# Fitting a nanobody to a bacterial BRCT domain

The starting design was a 118-residue nanobody set against the BRCT domain of DNA ligase from Petrotoga mobilis. All the structures here are computed models, and every statement about binding is a prediction drawn from them rather than a measurement.

Target: KLEGPLKGLVICQTGALSKMTRQEFAEYVESKGGTFSENVTKKTNILVVGENPGSKLDKAQSYGITIMSEEEFFDKYGES

Starting nanobody: QVQLQESGGGLVQPGGSLRLSCAASGSSSSADIMGWYRQVPGKERELVATIIGKHTTYFADSARGRFTISRGNAKNTVYLQMNNLKPEDTAVYYCWSQASGYPGLGTWGQGTQVTVSS

Predicted structure:
Amino acid sequence: KLEGPLKGLVICQTGALSKMTRQEFAEYVESKGGTFSENVTKKTNILVVGENPGSKLDKAQSYGITIMSEEEFFDKYGES
Amino acid sequence: QVQLQESGGGLVQPGGSLRLSCAASGSSSSADIMGWYRQVPGKERELVATIIGKHTTYFADSARGRFTISRGNAKNTVYLQMNNLKPEDTAVYYCWSQASGYPGLGTWGQGTQVTVSS
Repeated sequence: KLEGPLKGLVICQTGALSKMTRQEFAEYVESKGGTFSENVTKKTNILVVGENPGSKLDKAQSYGITIMSEEEFFDKYGES
Repeated sequence: QVQLQESGGGLVQPGGSLRLSCAASGSSSSADIMGWYRQVPGKERELVATIIGKHTTYFADSARGRFTISRGNAKNTVYLQMNNLKPEDTAVYYCWSQASGYPGLGTWGQGTQVTVSS
């Protein structure tokens, strides 16, 4: 894994992000040391929420997974 | 540490309306993500509606078109307006919140009973 602010974190997405496509987001996550996951599981650490999010929100809440808006996620983990 | 207090539940006839309120306290900042879940006895808690930031909303299929979710002026309160209520909406409604920037943290309210009965 690359070193970076997402090292050790498993990241999933629901809804469409304004900054990038899903594929670009998956590559971004990996480039910062994280692991992109297509589905929410008990191993997921963060669910990033874009426009028109789906049922992954319910699953994330039920597993106690951290949910972040797209803006909050990139403010915390972006470029810095 | 955020604490949540629900209000507005009660008994209503089918076709009626209720407005639930959830007030967050214990922090000077509003929670970025707040929402409503409900639970029928013997079943798992299910998502009803979520508001993320100021304007992004999500609704379960059962609520879409009948319920709206909004924030109060100070952003520490969220409202669930429930219209055209049906007997299947009967449940304990829980407010839920996740404070911005705290991985793995979420807070549940104590719940407020909504009963839709003829």

Numbering runs sequentially along each chain, without an antibody numbering scheme.

The nanobody's CDR2 residues I52, T56 and Y58 covered a largely nonpolar patch around the target's V49, P53 and L57. CDR3 and I33 of CDR1 lay along the target strand from T66 to M68, while the binder's Y37, W96 and W108 gathered around Q61 on a target helix. Each mutant was made from the best design so far, the baseline, and compared with it.

## CDR3 and the target strand

The first mutant changed G to A at position 101 and G to M at position 104. G101 had grazed the target's E72 and K76, and the backbone of G104 had hydrogen-bonded to target T66. Predicted binding stayed about the same, and so the baseline stood. A101 only brushed K76 and M104 only brushed T66, so the added side chains apparently found little to hold.

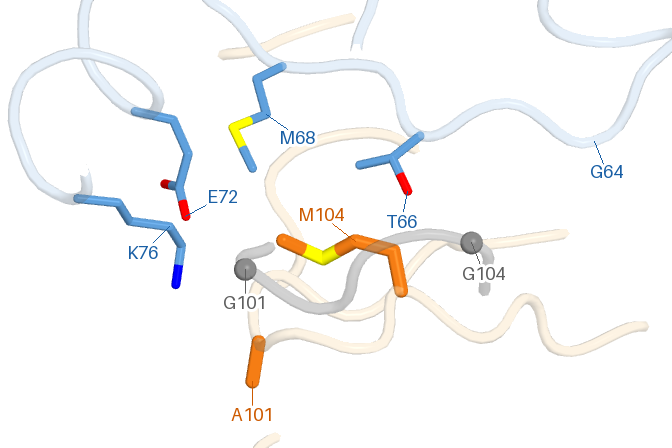
G101A and G104M near target T66, E72 and K76, with old side chains in gray, new ones in orange and target residues in blue. These views use one predicted model apiece and draw its polar contacts as dashes; a bond that most other predictions lack is treated as absent in the text.

## The aromatic residue in CDR2

Next came Y to W at position 58, where the tyrosine rested on the target's P53, G54 and L57. This mutant was expected to bind about as well as the baseline and was not kept. Its pose was uncertain, leaving only a hint that another broad ring could serve here.

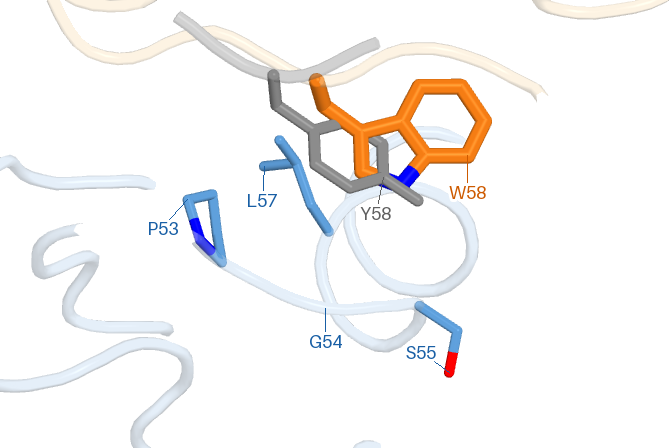
Y58W beside target P53, G54, S55 and L57.

## CDR1, away from the contact surface

S to I at position 28 altered a residue with no consistent target contact. The result was expected to be a stronger binder and became the baseline.

I28 made no consistent contact either, but the pose shifted. The binder's S100 and G101 gained hydrogen bonds to the backbone of target I67, and G104 gained one to the backbone of target G64. Binder D32 and I52 lost their hold on target S69, as did Q98 on target T66. The new backbone pairing may account for the gain, though the contacts do not explain how I28 brought it about.

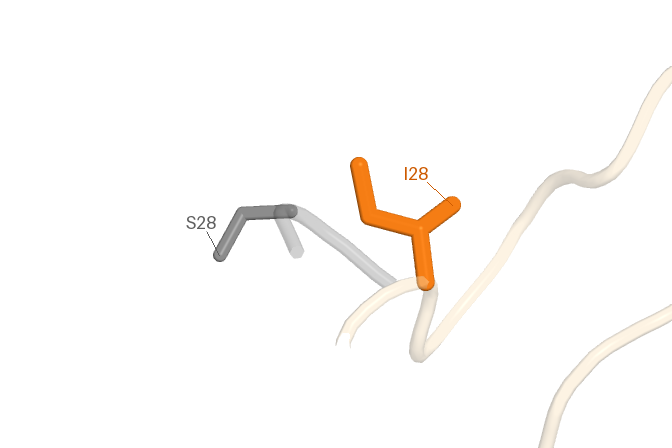
S28I, with the old binder laid onto the new pose and no target residue close enough to draw.

## Loop shape in CDR2 and CDR3

One mutant combined T to I at position 57 with S to P at position 100. The binder's T57 had only skimmed target P53, whereas S100 hydrogen-bonded to target E72 and the I67 backbone. A much weaker binder was predicted, with no reliable pose. Proline lacks serine's hydroxyl and backbone NH, which makes it a suspect, but neither change was tested alone.

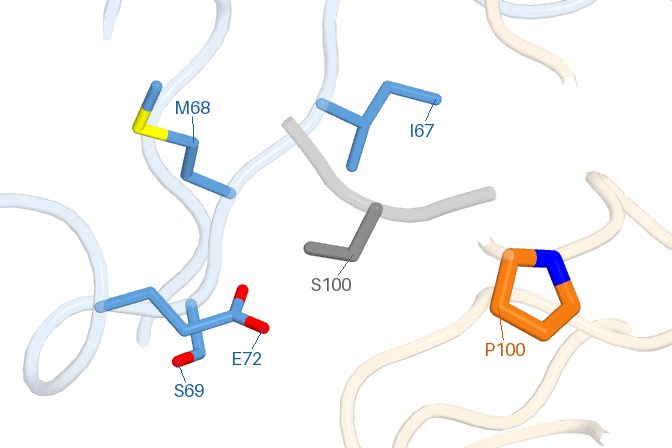
S100P laid onto the earlier design's pose, near target I67, M68, S69 and E72.

Another paired G to F at position 101 with L to I at position 105. G101 had bonded backbone to backbone with target I67, and L105 had leaned on target G64. This too was expected to be a far weaker binder, and its placement was uncertain. A bulky ring might obstruct the close backbone approach, although the branched isoleucine could also be responsible.

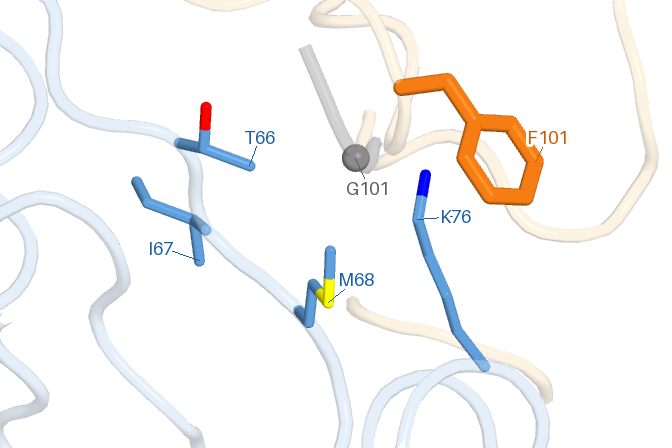
G101F near target T66, I67, M68 and K76.

G to S at position 104 replaced the glycine whose backbone bonded to target G64. The mutant was expected to be a weaker binder and gave no dependable pose. Methionine had been tolerated here alongside A101 before the pose shifted, so any preference for glycine may belong to the newer arrangement.

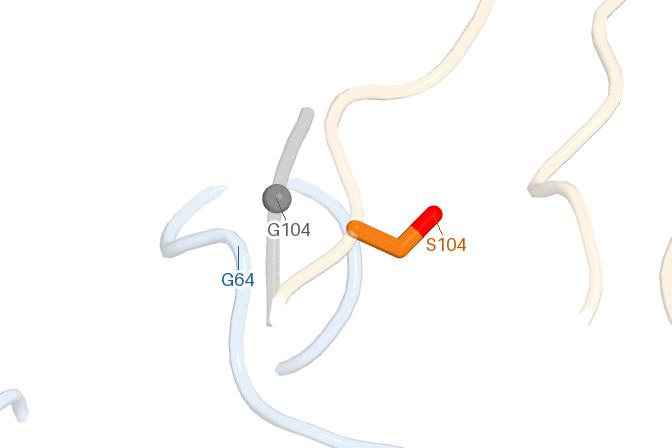
G104S laid onto the earlier design's pose, beside target G64.

Then T to N at position 57 revisited the binder threonine that skimmed target P53. Weaker binding was predicted, again without a trustworthy pose. So light a contact does not explain the loss; threonine may instead help shape CDR2.

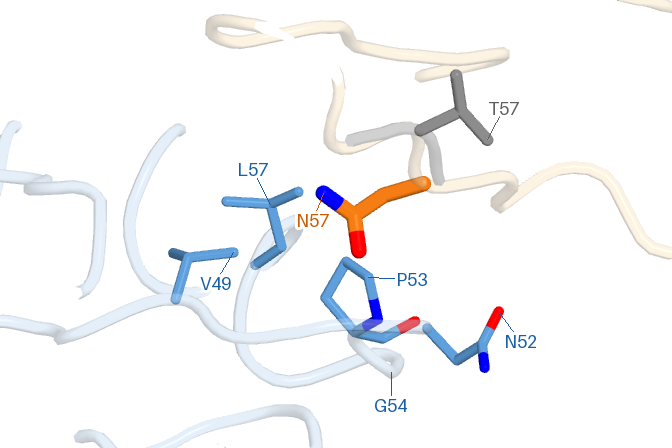
T57N laid onto the earlier design's pose, near target V49, N52, P53, G54 and L57.

## Facing the target helix

W to Y at position 96 exchanged the ring lying against target Q61. The models pointed to a stronger binder, and the tyrosine was carried forward. Y96 lay against the same glutamine. Its smaller ring and polar hydroxyl may have suited the amide, although the contacts showed no clear difference at this step.

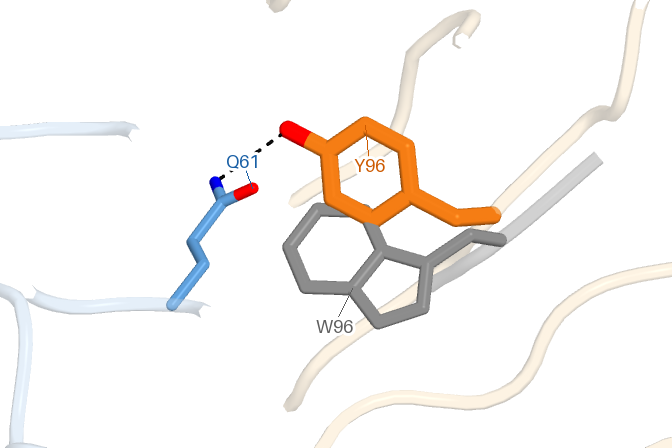
W96Y against target Q61.

## CDR2 and the proline patch

T to I at position 56 changed a residue that lightly touched the target's V49 and G50. This mutant was expected to be a much stronger binder and took over as the baseline. I56 settled against target P53, even as binder S100 lost its bond to the target's I67 backbone. Replacing a hydroxyl with a compact hydrocarbon group probably gave the nonpolar proline ring a better partner.

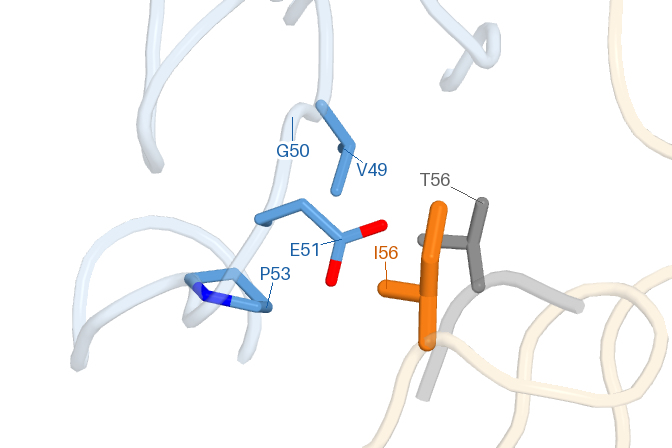
T56I among target V49, G50, E51 and P53.

## CDR1 at the interface

A to N at position 31 involved a residue with no regular target contact. Expected binding was essentially unchanged, and the alanine stayed. N31 touched and hydrogen-bonded to target E72, and binder S100 regained its bond to target I67, but the backbone of binder G101 lost a bond to E72. The glutamate seems merely to have traded partners.

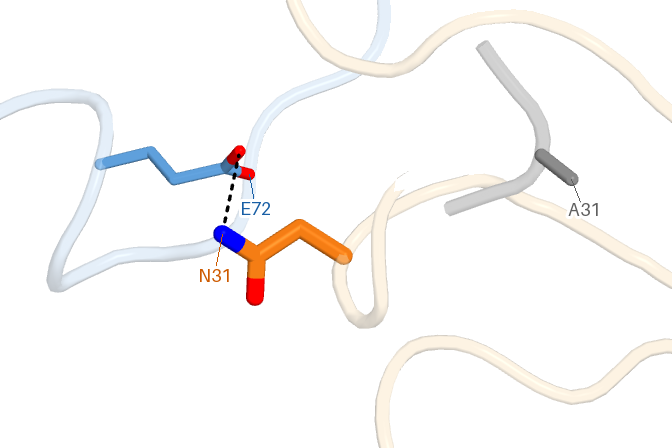
A31N near target E72, with the old binder laid onto the new pose.

I to P at position 33 replaced the side chain resting on target I67. The prediction was a far weaker binder. P33 still met I67, and binder Q98 gained contacts with the strand. However, the binder's S100 and G101 lost their bonds to target E72, and G101 its pairing with I67. Proline may have distorted CDR1 and displaced the neighboring CDR3.

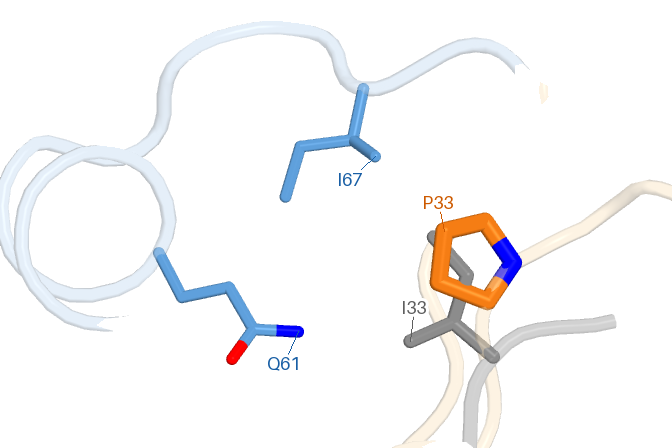
I33P near target Q61 and I67.

## Between helix and strand

The next mutant changed Y back to W at position 96 and Q to K at position 98. Y96 by now both touched and hydrogen-bonded to target Q61, while Q98 only grazed the target's Q61, I65 and I67. Together the changes were expected to make a stronger binder, and both entered the baseline.

W96 lay against Q61, and K98 against I67. The framework's Y37 gained a hydrogen bond to Q61 and L47 also met it, while binder G101 lost its bond to target E72. Lysine's long hydrocarbon stem plausibly suits isoleucine, but the gain cannot be assigned to either change alone.

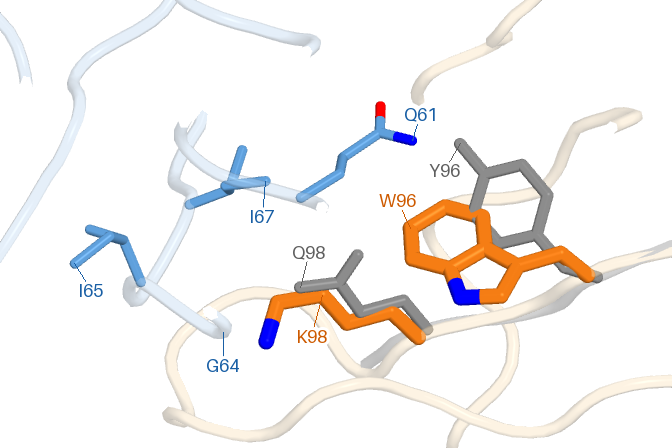
Y96W and Q98K near target Q61, G64, I65 and I67.

## Side-chain size in CDR2

I to F at position 56 enlarged the residue sitting on target P53. A far weaker binder was expected. F56 lay against the target's G50 and E51 instead, which suggests that the ring was too large for the spot isoleucine had filled.

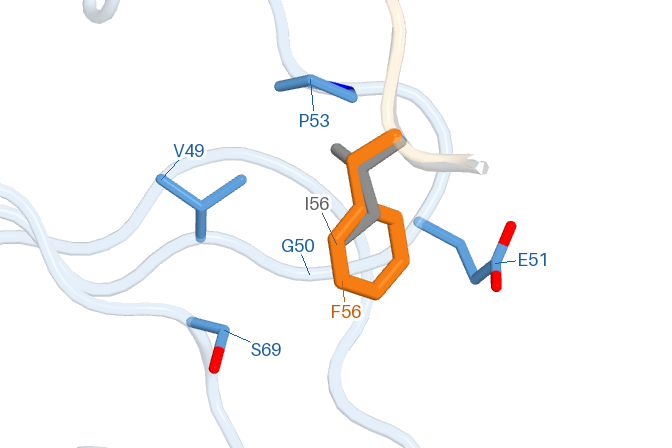
I56F near target V49, G50, E51, P53 and S69.

Y to I at position 58 removed a ring spanning the target's P53, G54, S55 and L57. Predicted binding fell sharply. I58 reached only P53 and L57. Binder Y37 gained a bond to target D58, but L47 lost contact with target D58 and Q61, and T50 lost its bond to Q61. Being nonpolar was apparently not enough without the ring's breadth.

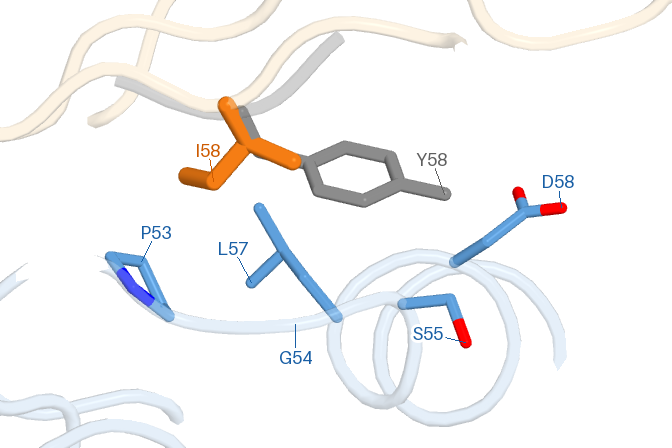
Y58I beside target P53, G54, S55, L57 and D58.

Y to N at position 58 put a small polar group in place of that same ring. It was likewise expected to be a much weaker binder. N58 retained only target P53, and the binder's L47 and T50 came away from target Q61, despite new bonds from Y37 and L105 to the helix. With tryptophan tentatively tolerated, this position seems to need a broad aromatic face.

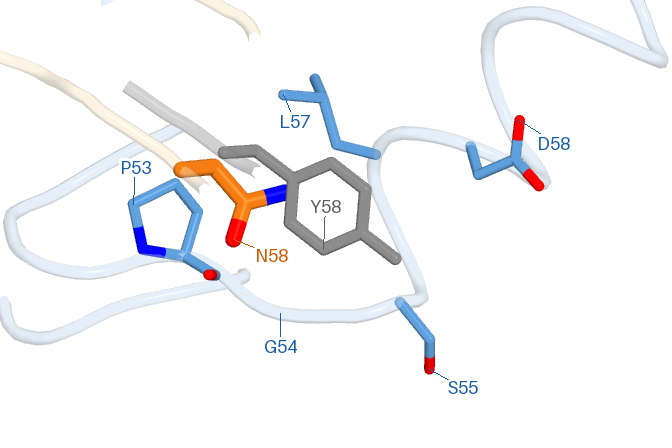
Y58N beside target P53, G54, S55, L57 and D58.

## Charge in CDR3

S to R at position 100 came together with P to R at position 103. S100 was hydrogen-bonded to target E72 and the I67 backbone, while P103 just brushed the target's G64 and T66. The pair was expected to be a far weaker binder.

R100 touched E72 without the serine's hydrogen bonds, and R103 made only glancing contacts. Binder K98 and G101 both lost their hold on target I67. Two long, charged side chains may have disrupted the loop's fit, though their separate effects are unknown.

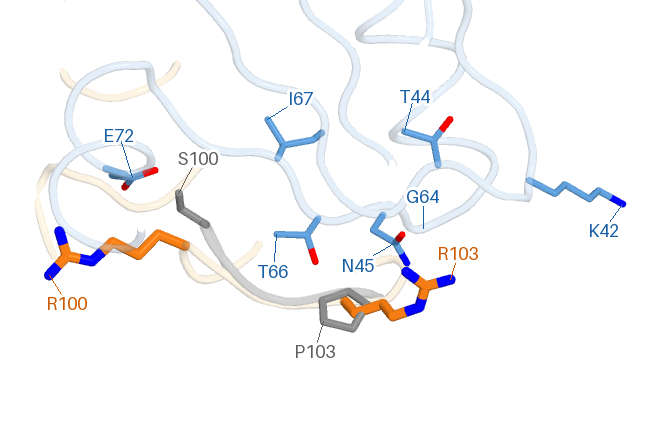
S100R and P103R near target K42, T44, N45, G64, T66, I67 and E72.

## What this target wants

The best design overall carried S to I at position 28, T to I at position 56 and Q to K at position 98, with W96 restored. It was expected to be a much stronger binder than the start, and its interface was modeled with confidence.

Final nanobody: QVQLQESGGGLVQPGGSLRLSCAASGSISSADIMGWYRQVPGKERELVATIIGKHITYFADSARGRFTISRGNAKNTVYLQMNNLKPEDTAVYYCWSKASGYPGLGTWGQGTQVTVSS

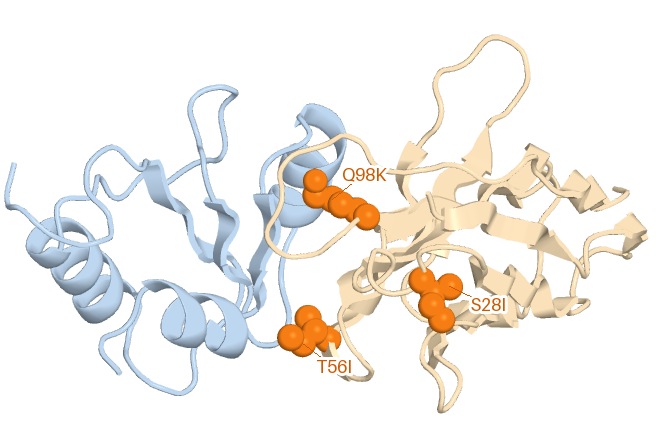
The final complex, with the target in pale blue, the binder in pale orange and side chains that differ from the start as orange spheres.

Over the target's V49, P53 and L57, the predictions favor isoleucine-sized nonpolar side chains at binder positions 52 and 56 and a broad aromatic ring at 58. Around target Q61, they favor an aromatic residue at 96, supported by Y37, L47 and T50.

Along the target strand, the favored design sets I33 and K98 against target I67 and uses the small S100 to bond with I67 and E72. Glycines at 101 and 104 pair with the target backbone, and L105 rests on target G64. Isoleucine at 28 and threonine at 57 are also favored, probably for indirect reasons.

The predictions argue against proline at 33, phenylalanine at 56, smaller nonaromatic residues at 58 and serine at 104. Bulky or rigid replacements at 100 and 101 also look risky, although they were only tried alongside other changes.